# Review of an 88-residue minibinder against a replication initiator A protein

Target, a Bacillota replication initiator A N-terminal domain-containing protein (possibly one domain of it): MDERFSKLSVEAKLLYGLMLDRMGLSRTNGLIDSLNRVYIYFTLDEVMECFHCAREKANKLIAELDARGIGLIETKRQRMGKPNIIYVKDFSSCG

Starting binder: QRKNKSPKEKKRFLKLAKEDVKDLKKYLKDEGESDEEIDELYEIAKALVKSPKKARVKAKKLLKKVKSPKARFLLKAFIRFLFSFYFQ

Modelled complex:
Amino acid sequence: MDERFSKLSVEAKLLYGLMLDRMGLSRTNGLIDSLNRVYIYFTLDEVMECFHCAREKANKLIAELDARGIGLIETKRQRMGKPNIIYVKDFSSCG
Amino acid sequence: QRKNKSPKEKKRFLKLAKEDVKDLKKYLKDEGESDEEIDELYEIAKALVKSPKKARVKAKKLLKKVKSPKARFLLKAFIRFLFSFYFQ
């Protein structure tokens, strides 16, 4: 059992759950990179809206989940000003 | 067959799930949801360690009765987290 999950804020746990749900939509819409990895879009503005919080808090929640924290997500910048994409690690067996 | 959790791992999961439900209650108080519906999340966690199928049934029943769309959305996210946490 990974004790690192216990150190996430409740908002970060909720955000991770939201991203897992977003992956379902991405699979249906064919959002798959050249390495066959499913990705999602989830902007800081969306995080701010979901949690009624400022940008600083939204970035903190992302930092709890990415390599700065537990490492359950990877944010990748895209060239030419395109929106960032997010890869989500899925520990669920429900496929 | 999926790997089964040890009794020690199940106990640790339930302890952590109880703390998470407590934290979620504070967060959802402003959404107007009753403590009864939020407490059902811990019942789902207890069901999960016994039977994932029963836990899924309980989760679907809870989400159907929640009236606030925002609360339903957040509860669904929390349930996804619980399952992911348990099956990691």

The site centered on the target's helical stretch from V10 to D21, flanked by M1, F5, C50 to H52 and F91. The binder met it mainly with helices 1 and 4. Nothing here was made or assayed; all structures and binding effects are predictions. Each mutant was built on the parent, the best design up to that point.

## 1. R12H

Compared with the parent, R12H showed essentially no change in predicted affinity. In helix 1, histidine still rested against target M1 but lost arginine's salt bridge to target E3, which apparently contributed little.

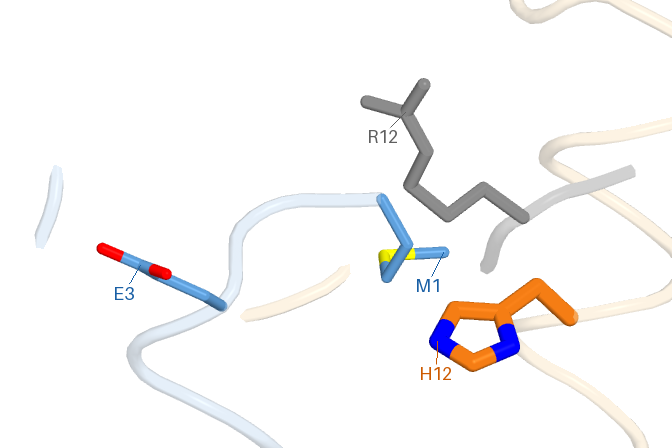
R12H near target M1 and E3, with the old side chain gray, the new one orange and target residues blue. Each close-up shows one of several predicted models, with close polar atoms joined by dashes; the text goes by what most predictions agree on, which may be fewer bonds.

## 2. K70S

In the model, K70S left the binder about as good at binding. The short serine in helix 4 gave up lysine's hydrogen bond to target H52. Binder Y27 gained one to the backbone of target F51, possibly compensating.

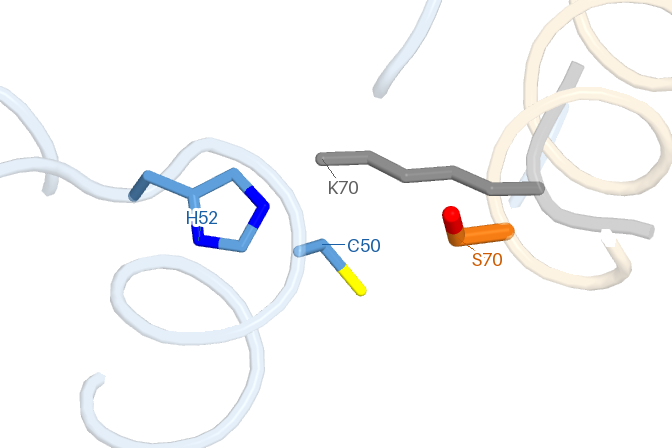
K70S near target C50 and H52.

## 3. L16N

Following L16N, predicted binding was much the same. Leucine in helix 1 had only grazed target S6, and asparagine merely brushed target D2 and S6, so little was at stake.

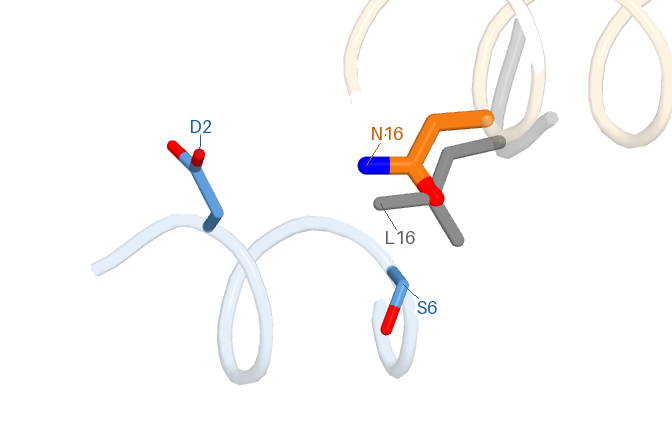
L16N near target D2 and S6.

## 4. F73A+A77L

F73A+A77L fell far below the parent in predicted binding. In helix 4, alanine at 73 lost the ring's contact with target L18. A77 had nestled against target L14, G17 and L18, whereas the larger leucine hardly reached L14 and L18. Crowding may have pushed the helices apart, though neither change was tried alone.

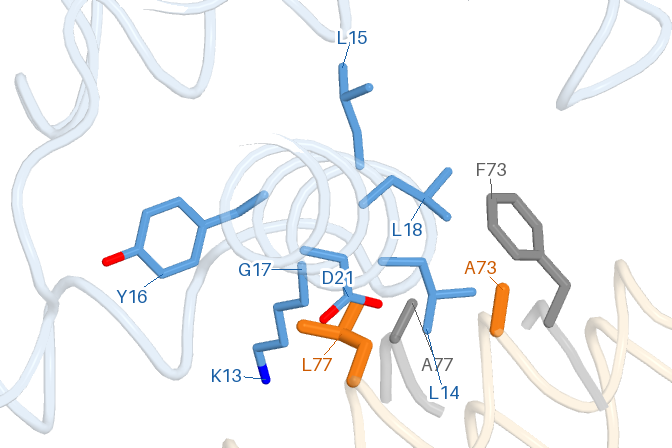
F73A+A77L near target L14, G17 and L18.

## 5. F81R

The model suggested that F81R severely hindered recognition. Arginine in helix 4 still lay against target F5 and K13, but binder D23 and L24 lost target V10, and binder K70 lost its bond to target H52. Replacing a hydrophobic ring with a positive charge beside a lysine probably unsettled the wider interface.

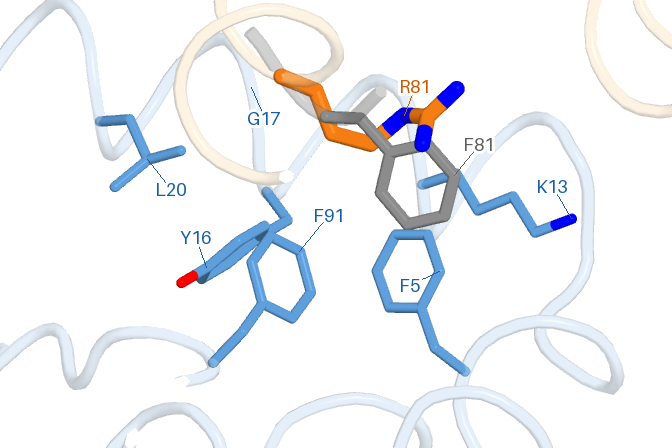
F81R near target F5, K13 and Y16.

## 6. L16M+S84A

With L16M+S84A, the binder's predicted hold tightened, and this mutant became the parent. Methionine settled against target S6, which leucine had only skimmed. In helix 4, alanine traded serine's hydrogen bond to target Y16 for contact with target F91, while binder F81 lost target F5. Either new contact could account for the gain.

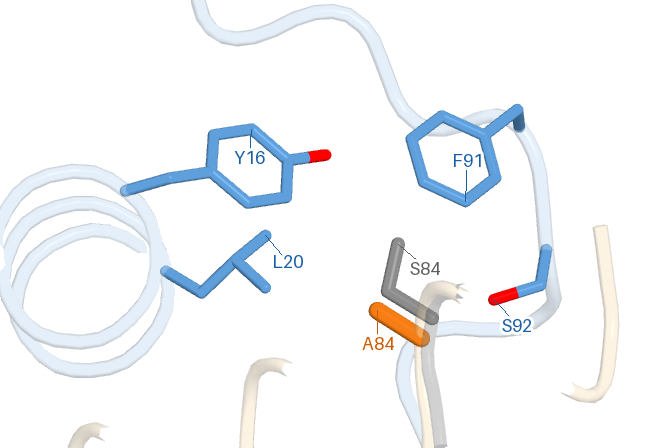
S84A near target Y16 and F91.

## 7. D20V+F85Y

Against the parent, D20V+F85Y showed a large loss of predicted affinity. Valine in helix 1 still touched target K13 but could not keep aspartate's salt bridge, and both it and binder L24 lost target V10. Tyrosine in helix 4 stayed against target F5. The missing charge was a plausible cause, but so was the added hydroxyl.

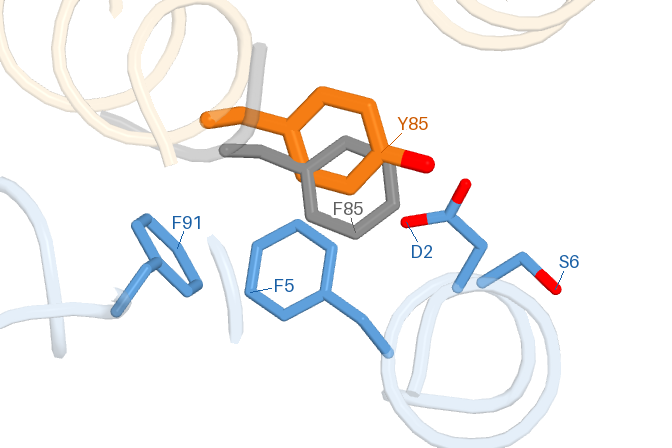
F85Y near target F5 and F91.

## 8. F85I

F85I appeared to leave modelled binding about where it was. Isoleucine kept the contact with target F5, suggesting that an aromatic ring was unnecessary. Binder M16 also reached F5, while binder K76 lost its salt bridge to target D21.

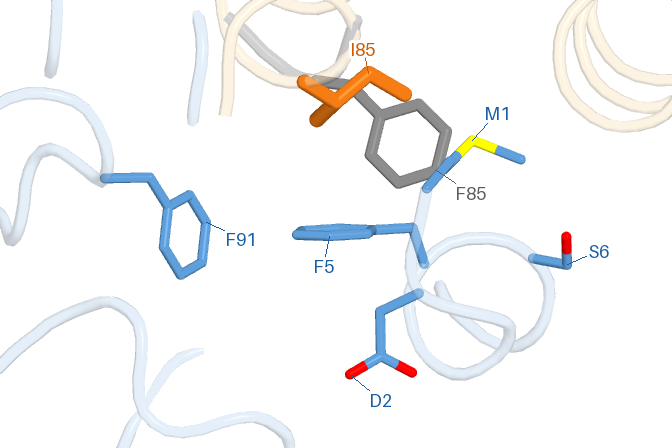
F85I near target F5 and F91.

## 9. F73V+Q88L

After F73V+Q88L, the complex showed roughly unchanged predicted binding. Valine barely reached target L18, and the binder's terminal residue shifted from target M1 and F5 toward D90, keeping F91. Unless the changes cancelled, the ring at 73 was dispensable, pointing to A77L as the likelier problem in mutant 4.

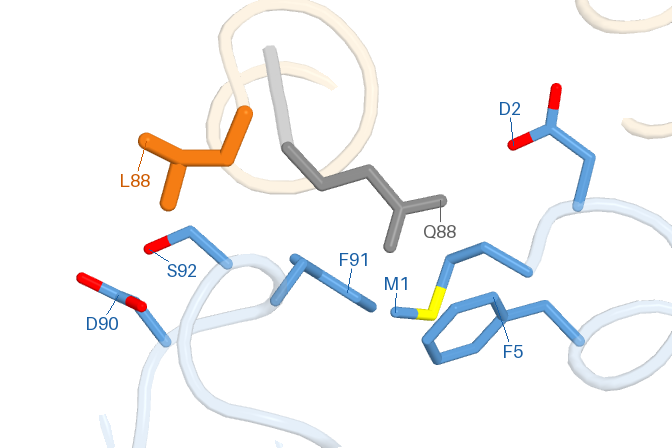
Q88L near target M1, F5, D90 and F91.

## 10. K5R+D20N

K5R+D20N underperformed the parent in predicted binding. Arginine in the binder's N-terminal loop lost lysine's contact with target M1. Asparagine stayed against target V10 and K13 but replaced the salt bridge with a neutral hydrogen bond. That weaker attraction may explain the decline, although K5R could have contributed.

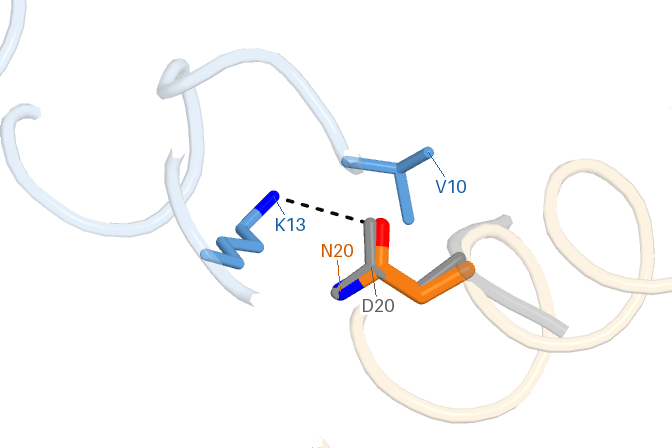
D20N near target V10 and K13.

## 11. A84W

According to the model, A84W hardly affected recognition. Tryptophan exchanged alanine's contact with target F91 for a broad patch of target F5, Y16, L20 and L72. There was evidently room, but the contacts did not explain why the extra packing brought no gain.

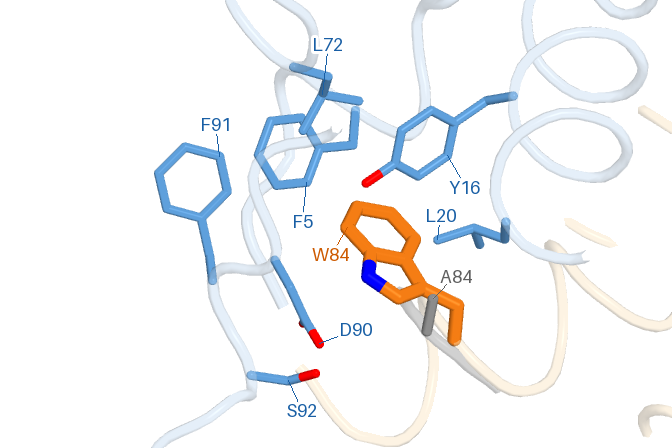
A84W near target F5, Y16, L20 and L72.

## 12. M16S+A77I

With M16S+A77I, the computed hold loosened sharply. Serine made only glancing contact with target S6 and K13. Isoleucine lost target L14 and touched G17, L18 and D21, while binder K76 lost its salt bridge to D21. Since position 16 had tolerated asparagine, bulk opposite the target's glycine was the stronger suspect.

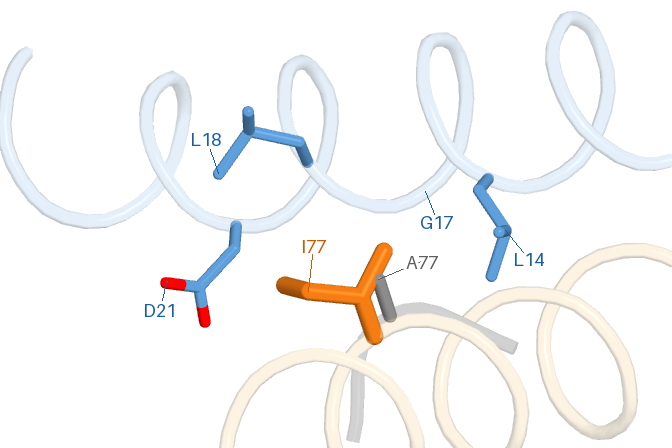
A77I near target L14, G17, L18 and D21.

## 13. L24F+F81M

Relative to the parent, L24F+F81M lost a great deal of predicted affinity. Phenylalanine in helix 1 kept target L14 but lost V10; methionine kept target K13 but lost Y16. Binder A77 and F78 also came away from target L14, suggesting that one or both new shapes disturbed the hydrophobic center.

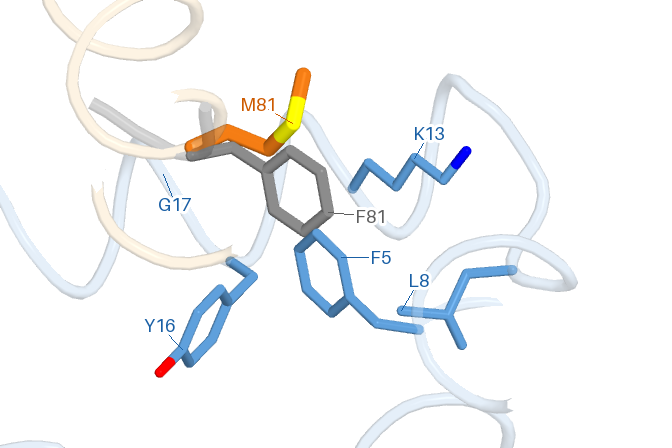
F81M near target K13 and Y16.

## 14. K70R

In the model, K70R made the binder better at binding, and it was carried forward. Arginine retained the contacts with target H52 and added a hydrogen bond to the backbone of target C50. Binder F73 also reached C50, though binder K76 lost its salt bridge to target D21. Arginine's longer reach and additional donors probably offered what neither lysine nor serine could.

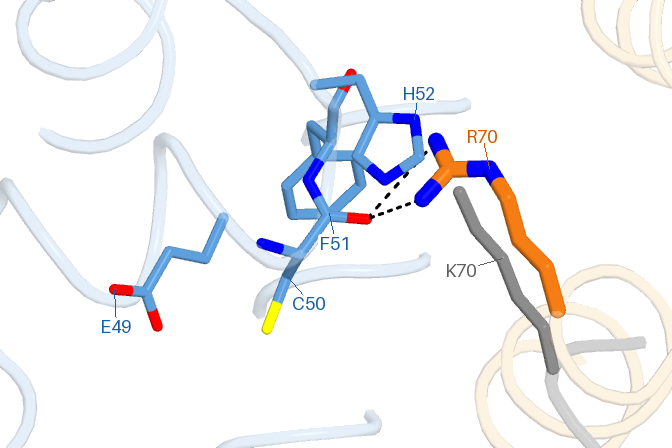
K70R near target C50 and H52.

## 15. F13Q+F85I

Following F13Q+F85I, predicted binding stayed about level. Glutamine in helix 1 and isoleucine both lost target M1, although isoleucine kept target F5 and F91. Binder R70 lost its hydrogen bond to target H52, and binder Y27 traded its bond to the target F51 backbone for packing against target V10 and L14. Covering M1 seemed to matter little.

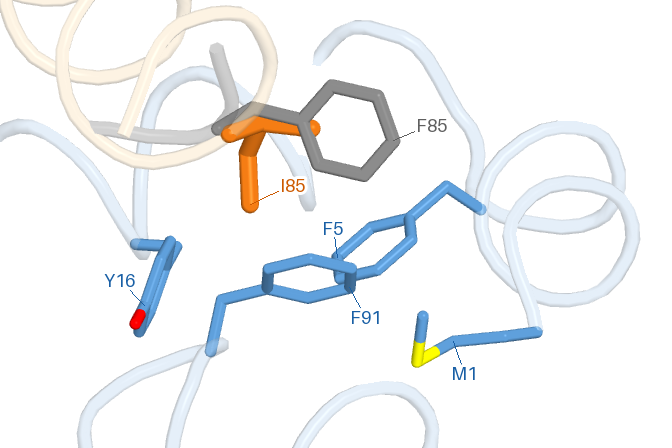
F85I near target M1, F5 and F91.

## 16. D20L+F85Y

D20L+F85Y ranked far behind the parent in predicted binding. Tyrosine preserved the contacts with target M1, F5 and F91, but leucine could not form the salt bridge to target K13. Binder L24 again lost target V10, and the salt bridge to target D21 passed from binder R80 to K76. As in mutant 7, the lost charge could not be separated from the added hydroxyl.

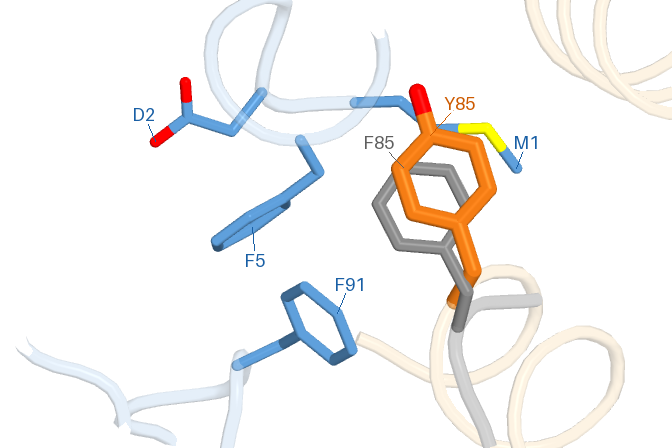
F85Y near target M1, F5 and F91.

## 17. E40K+F73K

The model suggested that E40K+F73K enhanced recognition, making this mutant the parent. Position 40, in helix 2, had no stable target contact before or after. K73 lost target C50 but lay against L18, presumably through its aliphatic stem. Binder Y27 gained target V10 and L14, while binder R70 lost its hydrogen bond to target H52. These contacts did not clearly explain the gain or assign it to either change.

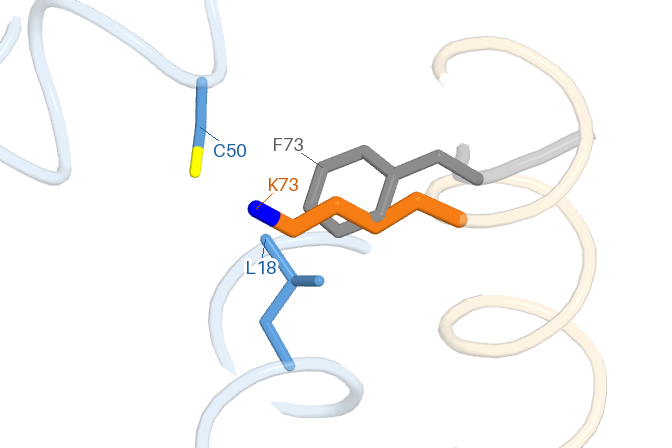
F73K near target L18 and C50.

## 18. F85L

With F85L, the predicted hold was practically unchanged, and the parent stayed. Leucine kept target F5 and added M1, while binder Q88 also reached F5. Like isoleucine, it appeared to be an adequate hydrophobic substitute.

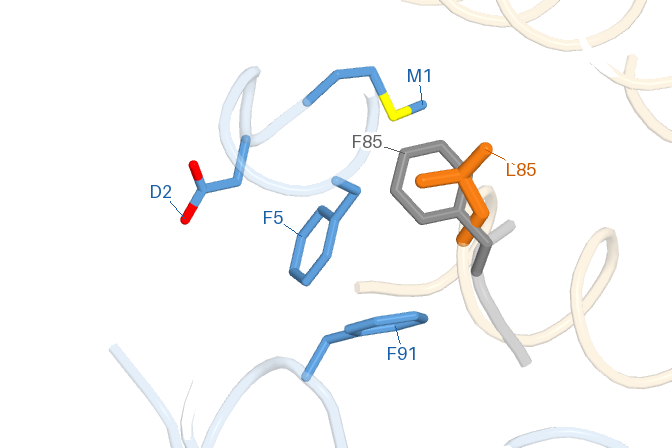
F85L near target M1 and F5.

## What the target wants

The best design was mutant 17, carrying L16M+E40K+K70R+F73K+S84A. Its predicted binding was far better than the start's, and its interface was modelled with confidence.

Final binder: QRKNKSPKEKKRFLKMAKEDVKDLKKYLKDEGESDEEIDKLYEIAKALVKSPKKARVKAKKLLKKVKSPRARKLLKAFIRFLFAFYFQ

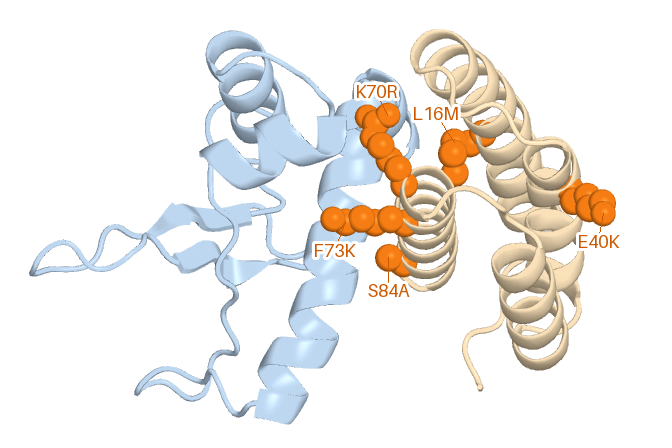
The final complex, with the target pale blue, the binder pale orange and side chains that differ from the start as orange spheres.

The predictions favored a closely fitted hydrophobic center: binder L24, Y27, L74 and F78 around target L14, a small A77 opposite target G17, and F81 against target K13. Around it they favored an acidic binder D20 paired with target K13, and binder R70 reaching the target's C50 backbone. Binder K76 and R80 paired with target D21, though neither was varied.

Binder M16 and A84 helped as a pair, as did K40 and K73. Binder position 85 accepted phenylalanine, isoleucine or leucine against target F5, and positions 12, 13 and 88 appeared tolerant.

The clearest change to avoid was arginine at binder position 81. The predictions also disfavored bulk at 77, loss of charge at 20, tyrosine at 85 and L24F+F81M, although each of those changes was seen only in combination.